Editing a nanobody against RNA polymerase subunit Rpo3

Rpo3 is a subunit of the DNA-directed RNA polymerase of the archaeon Pyrobaculum islandicum. The site studied here combines beta strands with neighbouring helices, and its hydrophobic side chains lie among charged ones.

Target sequence: MPKATIVEKTPLFLKAVIEGAYPSLVNSIRRVIISELPVMAIDYVVIVSNTSVMYDEMLAHRLGLVPLTTPLQALPPIEDCETGLVDPSECTVRLMLQINAESDKIVYSGDLVSERPDVVPVYKDIPIVKLVKGQSIILEAYAKLGRAKEHAKWQAALASYYYYPRIKVLDEKCKEECKDICKELTNPFECTFNKAWTCRDICGDRLIVEWDRYKYVFWVESFGNYDVETALREAFRILKKKFSDFITTLTQKAGSLVETKV

Starting nanobody, 127 residues: QVQLVETGGGLVQPGGSLRLSCTASGFTFSSYWMNWVRQAPGKGLEWLSRISGSGGSTDYADSVKGRFTISRDNAKNTLYLQMNSLQPDDTAVYFCARTTTYTYSGDKIKIYYFDHWGQGTQVTVSS

All structures and effects on binding came from computed models of the complex and their scores, not from measurements. Residues are numbered sequentially along each chain, without an antibody scheme.

In the starting model, the nanobody's third binding loop, CDR3, paired its backbone with the target strand running from Asp43 to Ile47, while CDR2 and framework residues met the surface alongside. Each mutant was compared with its parent, the best design up to that point.

The first mutant, Ile111→Asn in CDR3, was predicted to weaken binding greatly. The isoleucine had nestled against target Val45, Ile47, Glu57 and Ala60, and with asparagine the nanobody could not be placed reliably. A polar amide was probably a poor match for this largely nonpolar patch.

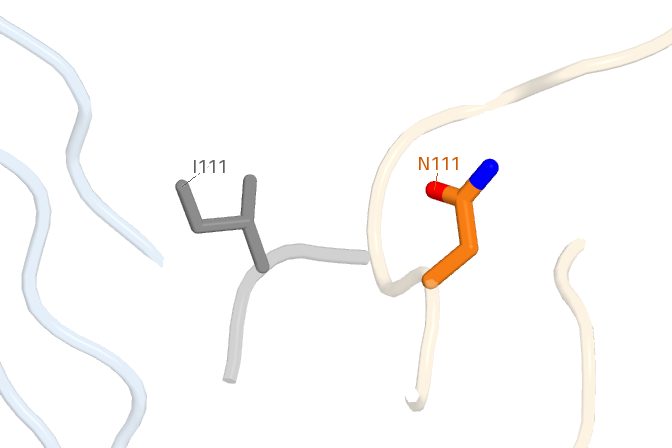
Ile111→Asn with the parent overlaid on the mutant's pose; close-ups show old side chains in gray, new ones in orange and target residues in blue, though none was near enough here. Only one of the repeated predictions is pictured each time, with dashes for its possible hydrogen bonds; a bond that most other predictions lack is treated as absent in the text.

Pairing Arg50→Ile in CDR2 with Tyr113→Ile in CDR3 was far inferior by the score. Arg50 had formed a salt bridge with target Glu140 and a hydrogen bond to Tyr142, while Tyr113 had lain against target Ile47 and hydrogen-bonded to Asp56. Isoleucine's side chain can make none of these polar bonds, which may explain why no dependable pose emerged.

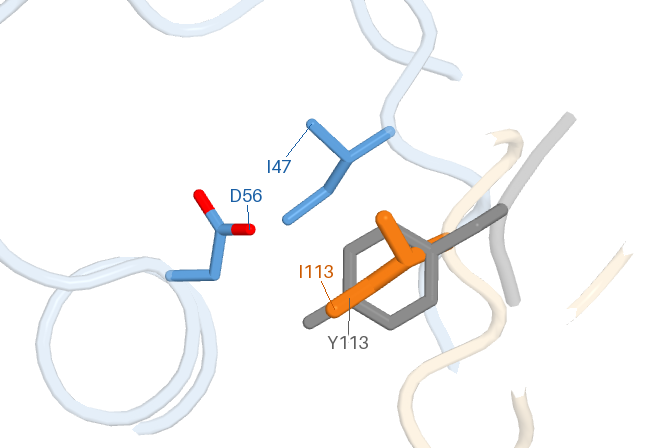
Tyr113→Ile beside target Ile47 and Asp56.

Trp33→Ala in CDR1 and His116→Tyr in CDR3 were together expected to enhance affinity. Neither position touched the target consistently before or after, so the contacts did not explain the gain. Both edits were kept.

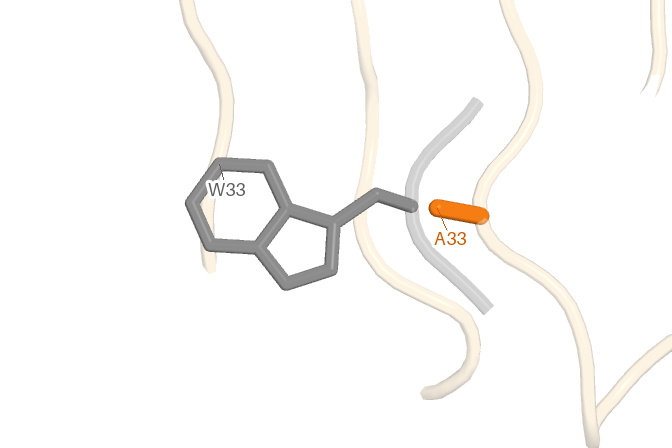
Trp33→Ala, with no target residue close enough to draw.

With Ser57→Asp in CDR2 and Thr100→Lys in CDR3, predicted binding weakened sharply. Neither original residue had a stable target contact, yet adding the two charges left the nanobody's placement uncertain, for no evident reason.

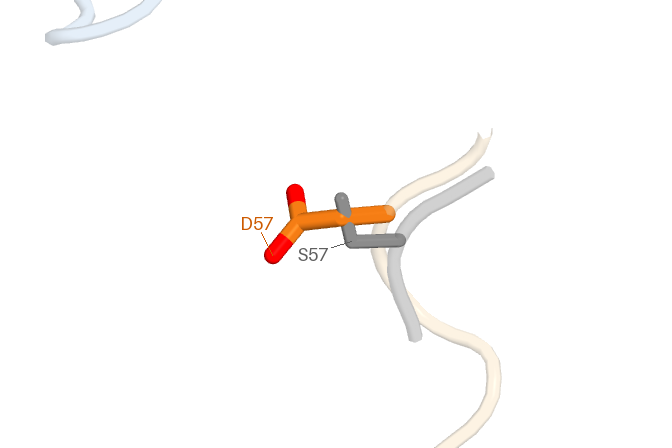
Ser57→Asp, with no target residue in drawing range.

The CDR3 edits Tyr102→Arg, Thr103→Glu and Asp107→Thr were far superior by the score, and this mutant became the parent. Tyr102 had grazed target Glu57 and Asp107 had rested on His61, but none of the replacements made a lasting contact. Instead, framework Leu45 and Trp47 gained backbone hydrogen bonds to target Asn100 and Gln98, respectively. The benefit may have come indirectly, through a change in how the nanobody sat.

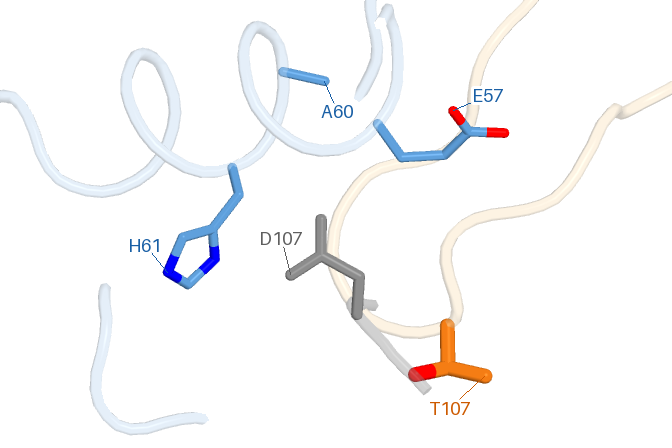
Asp107→Thr near target Glu57, Ala60 and His61.

Tyr104→Trp and Tyr113→Trp, both in CDR3, were expected to reduce affinity. Trp104 reached target Glu57, and Trp113 preserved the tyrosine's contacts with target Ile47 and Asp56. However, both newly gained framework hydrogen bonds disappeared, suggesting that the larger rings had shifted the fit.

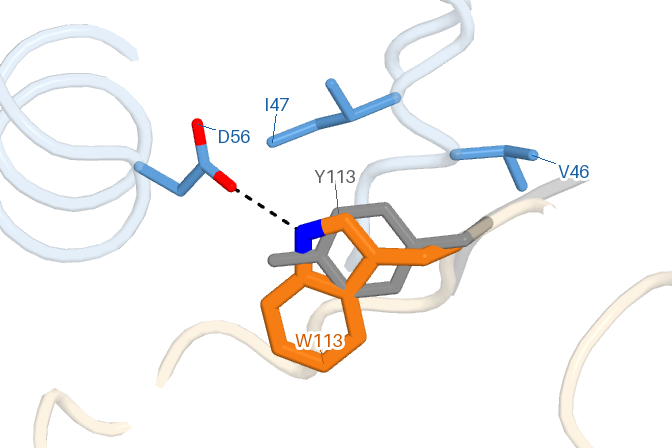
Tyr113→Trp with target Val46, Ile47 and Asp56.

A mutant carrying Lys108→Val, Ile111→Tyr and Tyr113→Arg in CDR3 was predicted to weaken binding substantially. Val108 and Tyr111 retained their predecessors' contacts. Arg113 formed a salt bridge with target Asp56 but no longer covered Ile47, and the two framework backbone bonds were lost again. The new charge pair apparently could not compensate, although no single edit could be blamed.

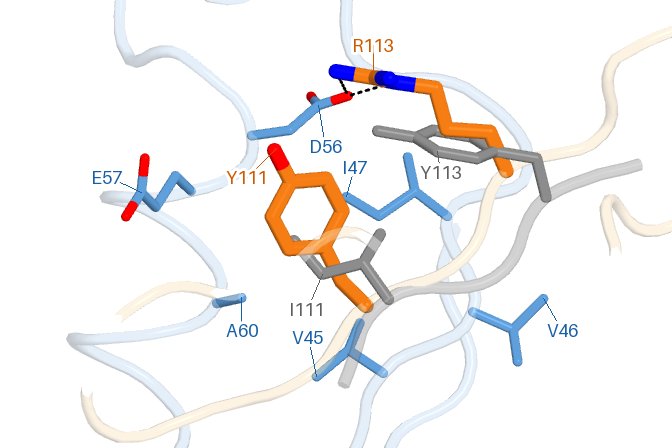
Ile111→Tyr and Tyr113→Arg among target Val45, Ile47, Asp56, Glu57 and Ala60.

Ser31→Asp in CDR1 with Phe114→Tyr in CDR3 was predicted to strengthen binding, and both edits were carried forward. Tyr114 kept the ring against target Val46 and Val48 while adding a hydrogen bond to Glu140. Tyrosine suits such a border between nonpolar and acidic surface. Binder position 31 made no regular contact, so the hydroxyl was the likelier contributor, though it was not tested alone.

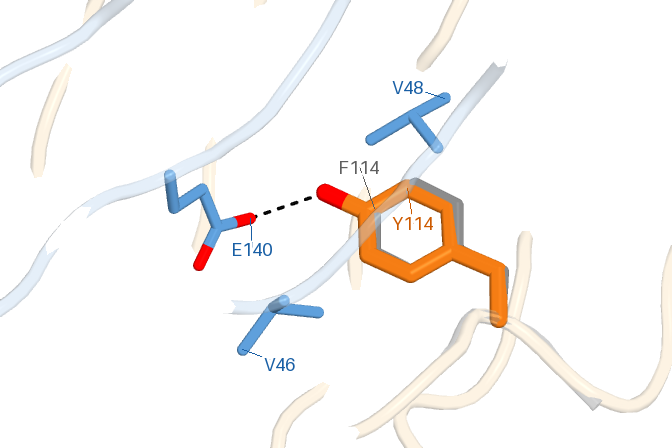
Phe114→Tyr beside target Val46, Val48 and Glu140.

Combining the reversions Asp31→Ser and Tyr114→Phe with Ser57→Arg in CDR2 was inferior by the score. Arg57 found target Ser89, but position 114 lost its bond to Glu140, and binder Thr99 came away from target Val46. This was consistent with a useful role for the hydroxyl.

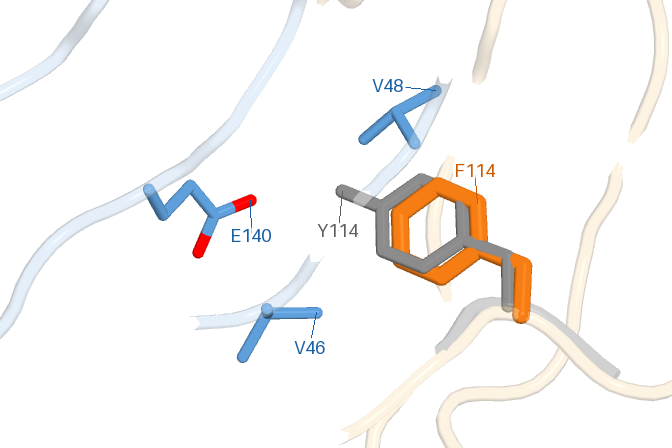
Tyr114→Phe with target Val46, Val48 and Glu140.

Asp59→Tyr in CDR2 and Thr99→Arg in CDR3 reduced the expected affinity. Asp59 had made a salt bridge with target Arg94, which the neutral tyrosine only brushed. Arg99 leaned on target Val46 as threonine had, while binder Lys110 lost its salt bridge to target Asp43. Losing two charge pairs plausibly outweighed a new hydrogen bond from binder Tyr104 to target Glu57.

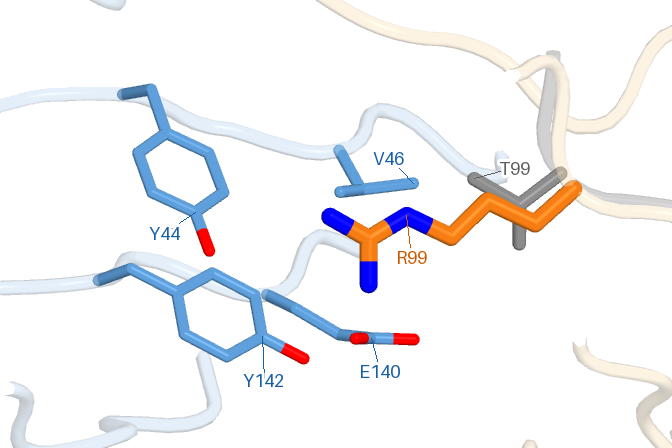
Thr99→Arg near target Tyr44, Val46, Glu140 and Tyr142.

On its own, Lys108→Gly in CDR3 was slightly superior by the score and became the parent. Glycine gave up the lysine's contact with target His151 but kept the backbone hydrogen bond to Lys153. The side chain thus seemed dispensable, and removing a positive charge near that target lysine may have helped a little.

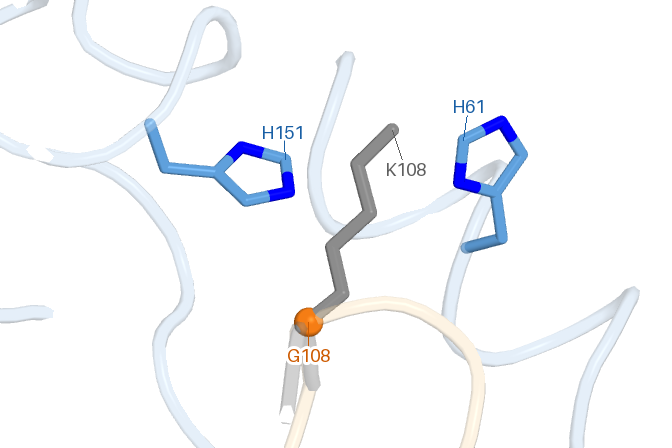
Lys108→Gly beside target His61 and His151.

For Arg50→Ala in CDR2 with Gly108→Arg in CDR3, the prediction was much weaker binding. No trustworthy pose was found. Alanine could not replace the arginine's bonds to target Glu140 and Tyr142. Since binder position 108 had already accommodated a long, positive lysine, losing Arg50 was the more plausible cause.

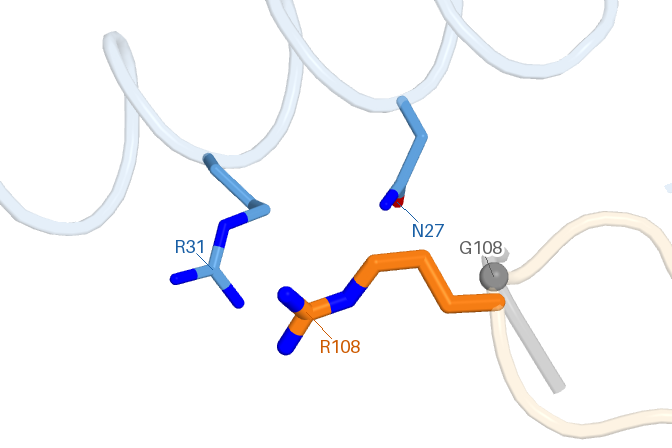
Gly108→Arg with the parent overlaid on the mutant's pose, showing target Asn27 and Arg31.

The adjacent CDR3 edits Gly108→Asp and Ile109→Trp were expected to reduce affinity. Asp108 touched target His151 but lost the backbone bond to Lys153. Trp109 added a hydrogen bond to target His61, yet binder Lys110 lost its backbone pairing with Asp43, and Ile111 left target Ile47. The bulky ring may have pried the loop from the target strand.

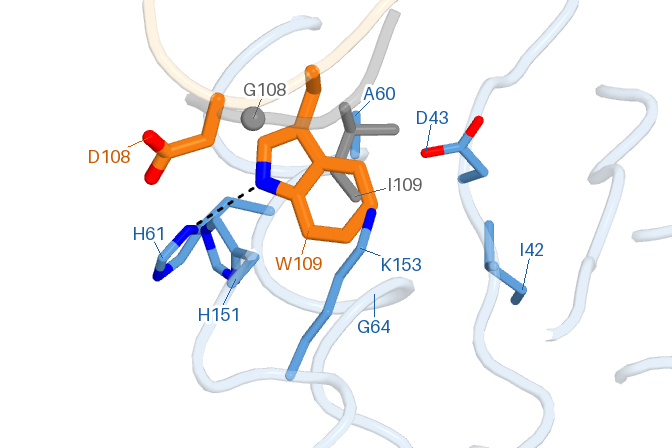
Gly108→Asp and Ile109→Trp amid target Asp43, His61, His151 and Lys153.

Tyr104→Trp, Gly106→Lys and Tyr114→Phe, all in CDR3, gave a mutant far inferior by the score. Trp104 only skimmed target Glu57, and Lys106 found no stable partner. Meanwhile, the hydrogen bonds from binder positions 114 and 108 to target Glu140 and Lys153 vanished. Replacing a flexible glycine may also have strained the loop.

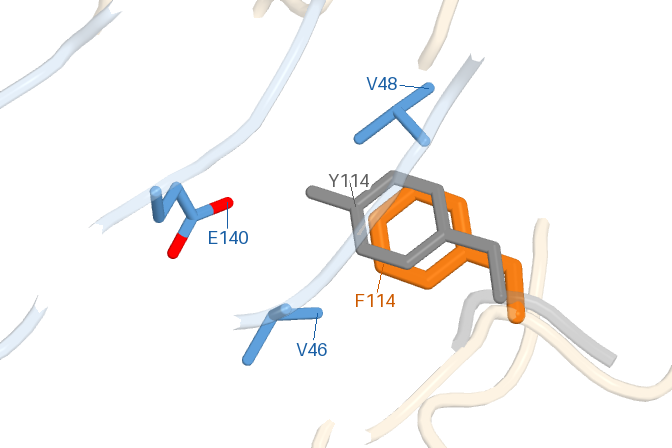
Tyr114→Phe against target Val46, Val48 and Glu140.

Asp59→Tyr in CDR2, joined by Tyr104→Trp and Gly106→Pro in CDR3, was predicted to weaken binding. Trp104 and Pro106 both settled against target Glu57. Tyr59 still touched target Arg94 but could not form the salt bridge, and binder Arg50 lost its hydrogen bond to Tyr142. The added packing apparently did not repay these polar losses.

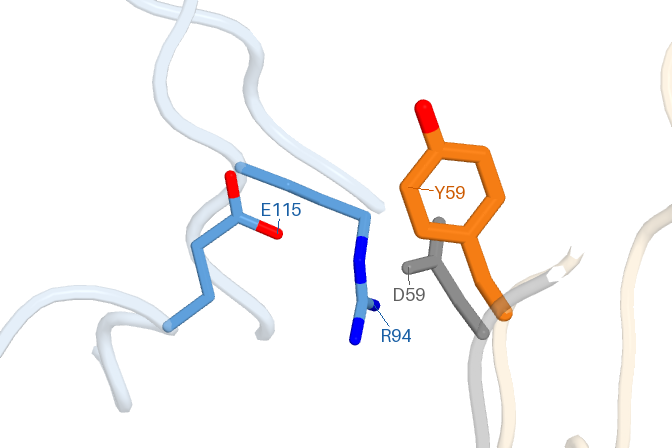
Asp59→Tyr beside target Arg94 and Glu115.

The best design overall was the Lys108→Gly mutant, which also carried Ser31→Asp, Trp33→Ala, Tyr102→Arg, Thr103→Glu, Asp107→Thr, Phe114→Tyr and His116→Tyr. It was far superior to the start by the score, and its interface was modelled with confidence.

Its sequence: QVQLVETGGGLVQPGGSLRLSCTASGFTFSDYAMNWVRQAPGKGLEWLSRISGSGGSTDYADSVKGRFTISRDNAKNTLYLQMNSLQPDDTAVYFCARTTTREYSGTGIKIYYYDYWGQGTQVTVSS

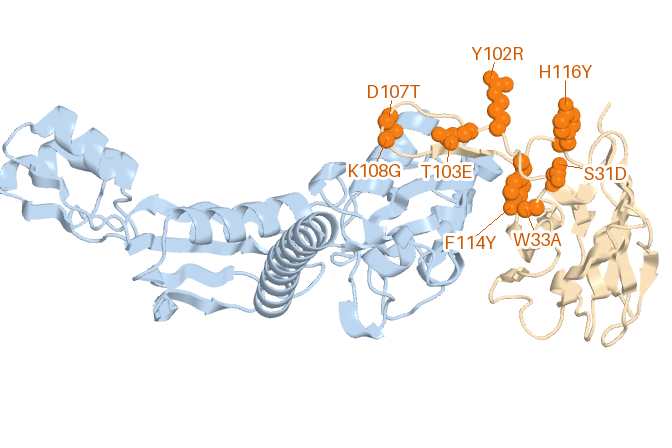
The whole final complex, with the target in pale blue, the nanobody in pale orange and side chains that differ from the start as orange spheres.

Against this site, the predictions favored a CDR3 that paired its backbone with the target strand through Lys110 and Tyr112 and covered the nearby nonpolar surface with Ile109 and Ile111. Tyrosines suited binder positions 113 and 114, where the rings met hydrophobic residues and the hydroxyls could reach target Asp56 and Glu140. Position 108 seemed to need only its backbone. Outside the loop, the models favored complementary charges, with binder Arg50 facing Glu140 and binder Asp59 facing Arg94, along with backbone hydrogen bonds from framework Leu45 and Trp47.

The predictions disfavored polar asparagine at 111 and, though only in combined edits, removal of either CDR2 charge or larger rings at 104, 109, 111 and 113. Extra contacts tended not to pay when they came at the cost of existing backbone bonds or salt bridges.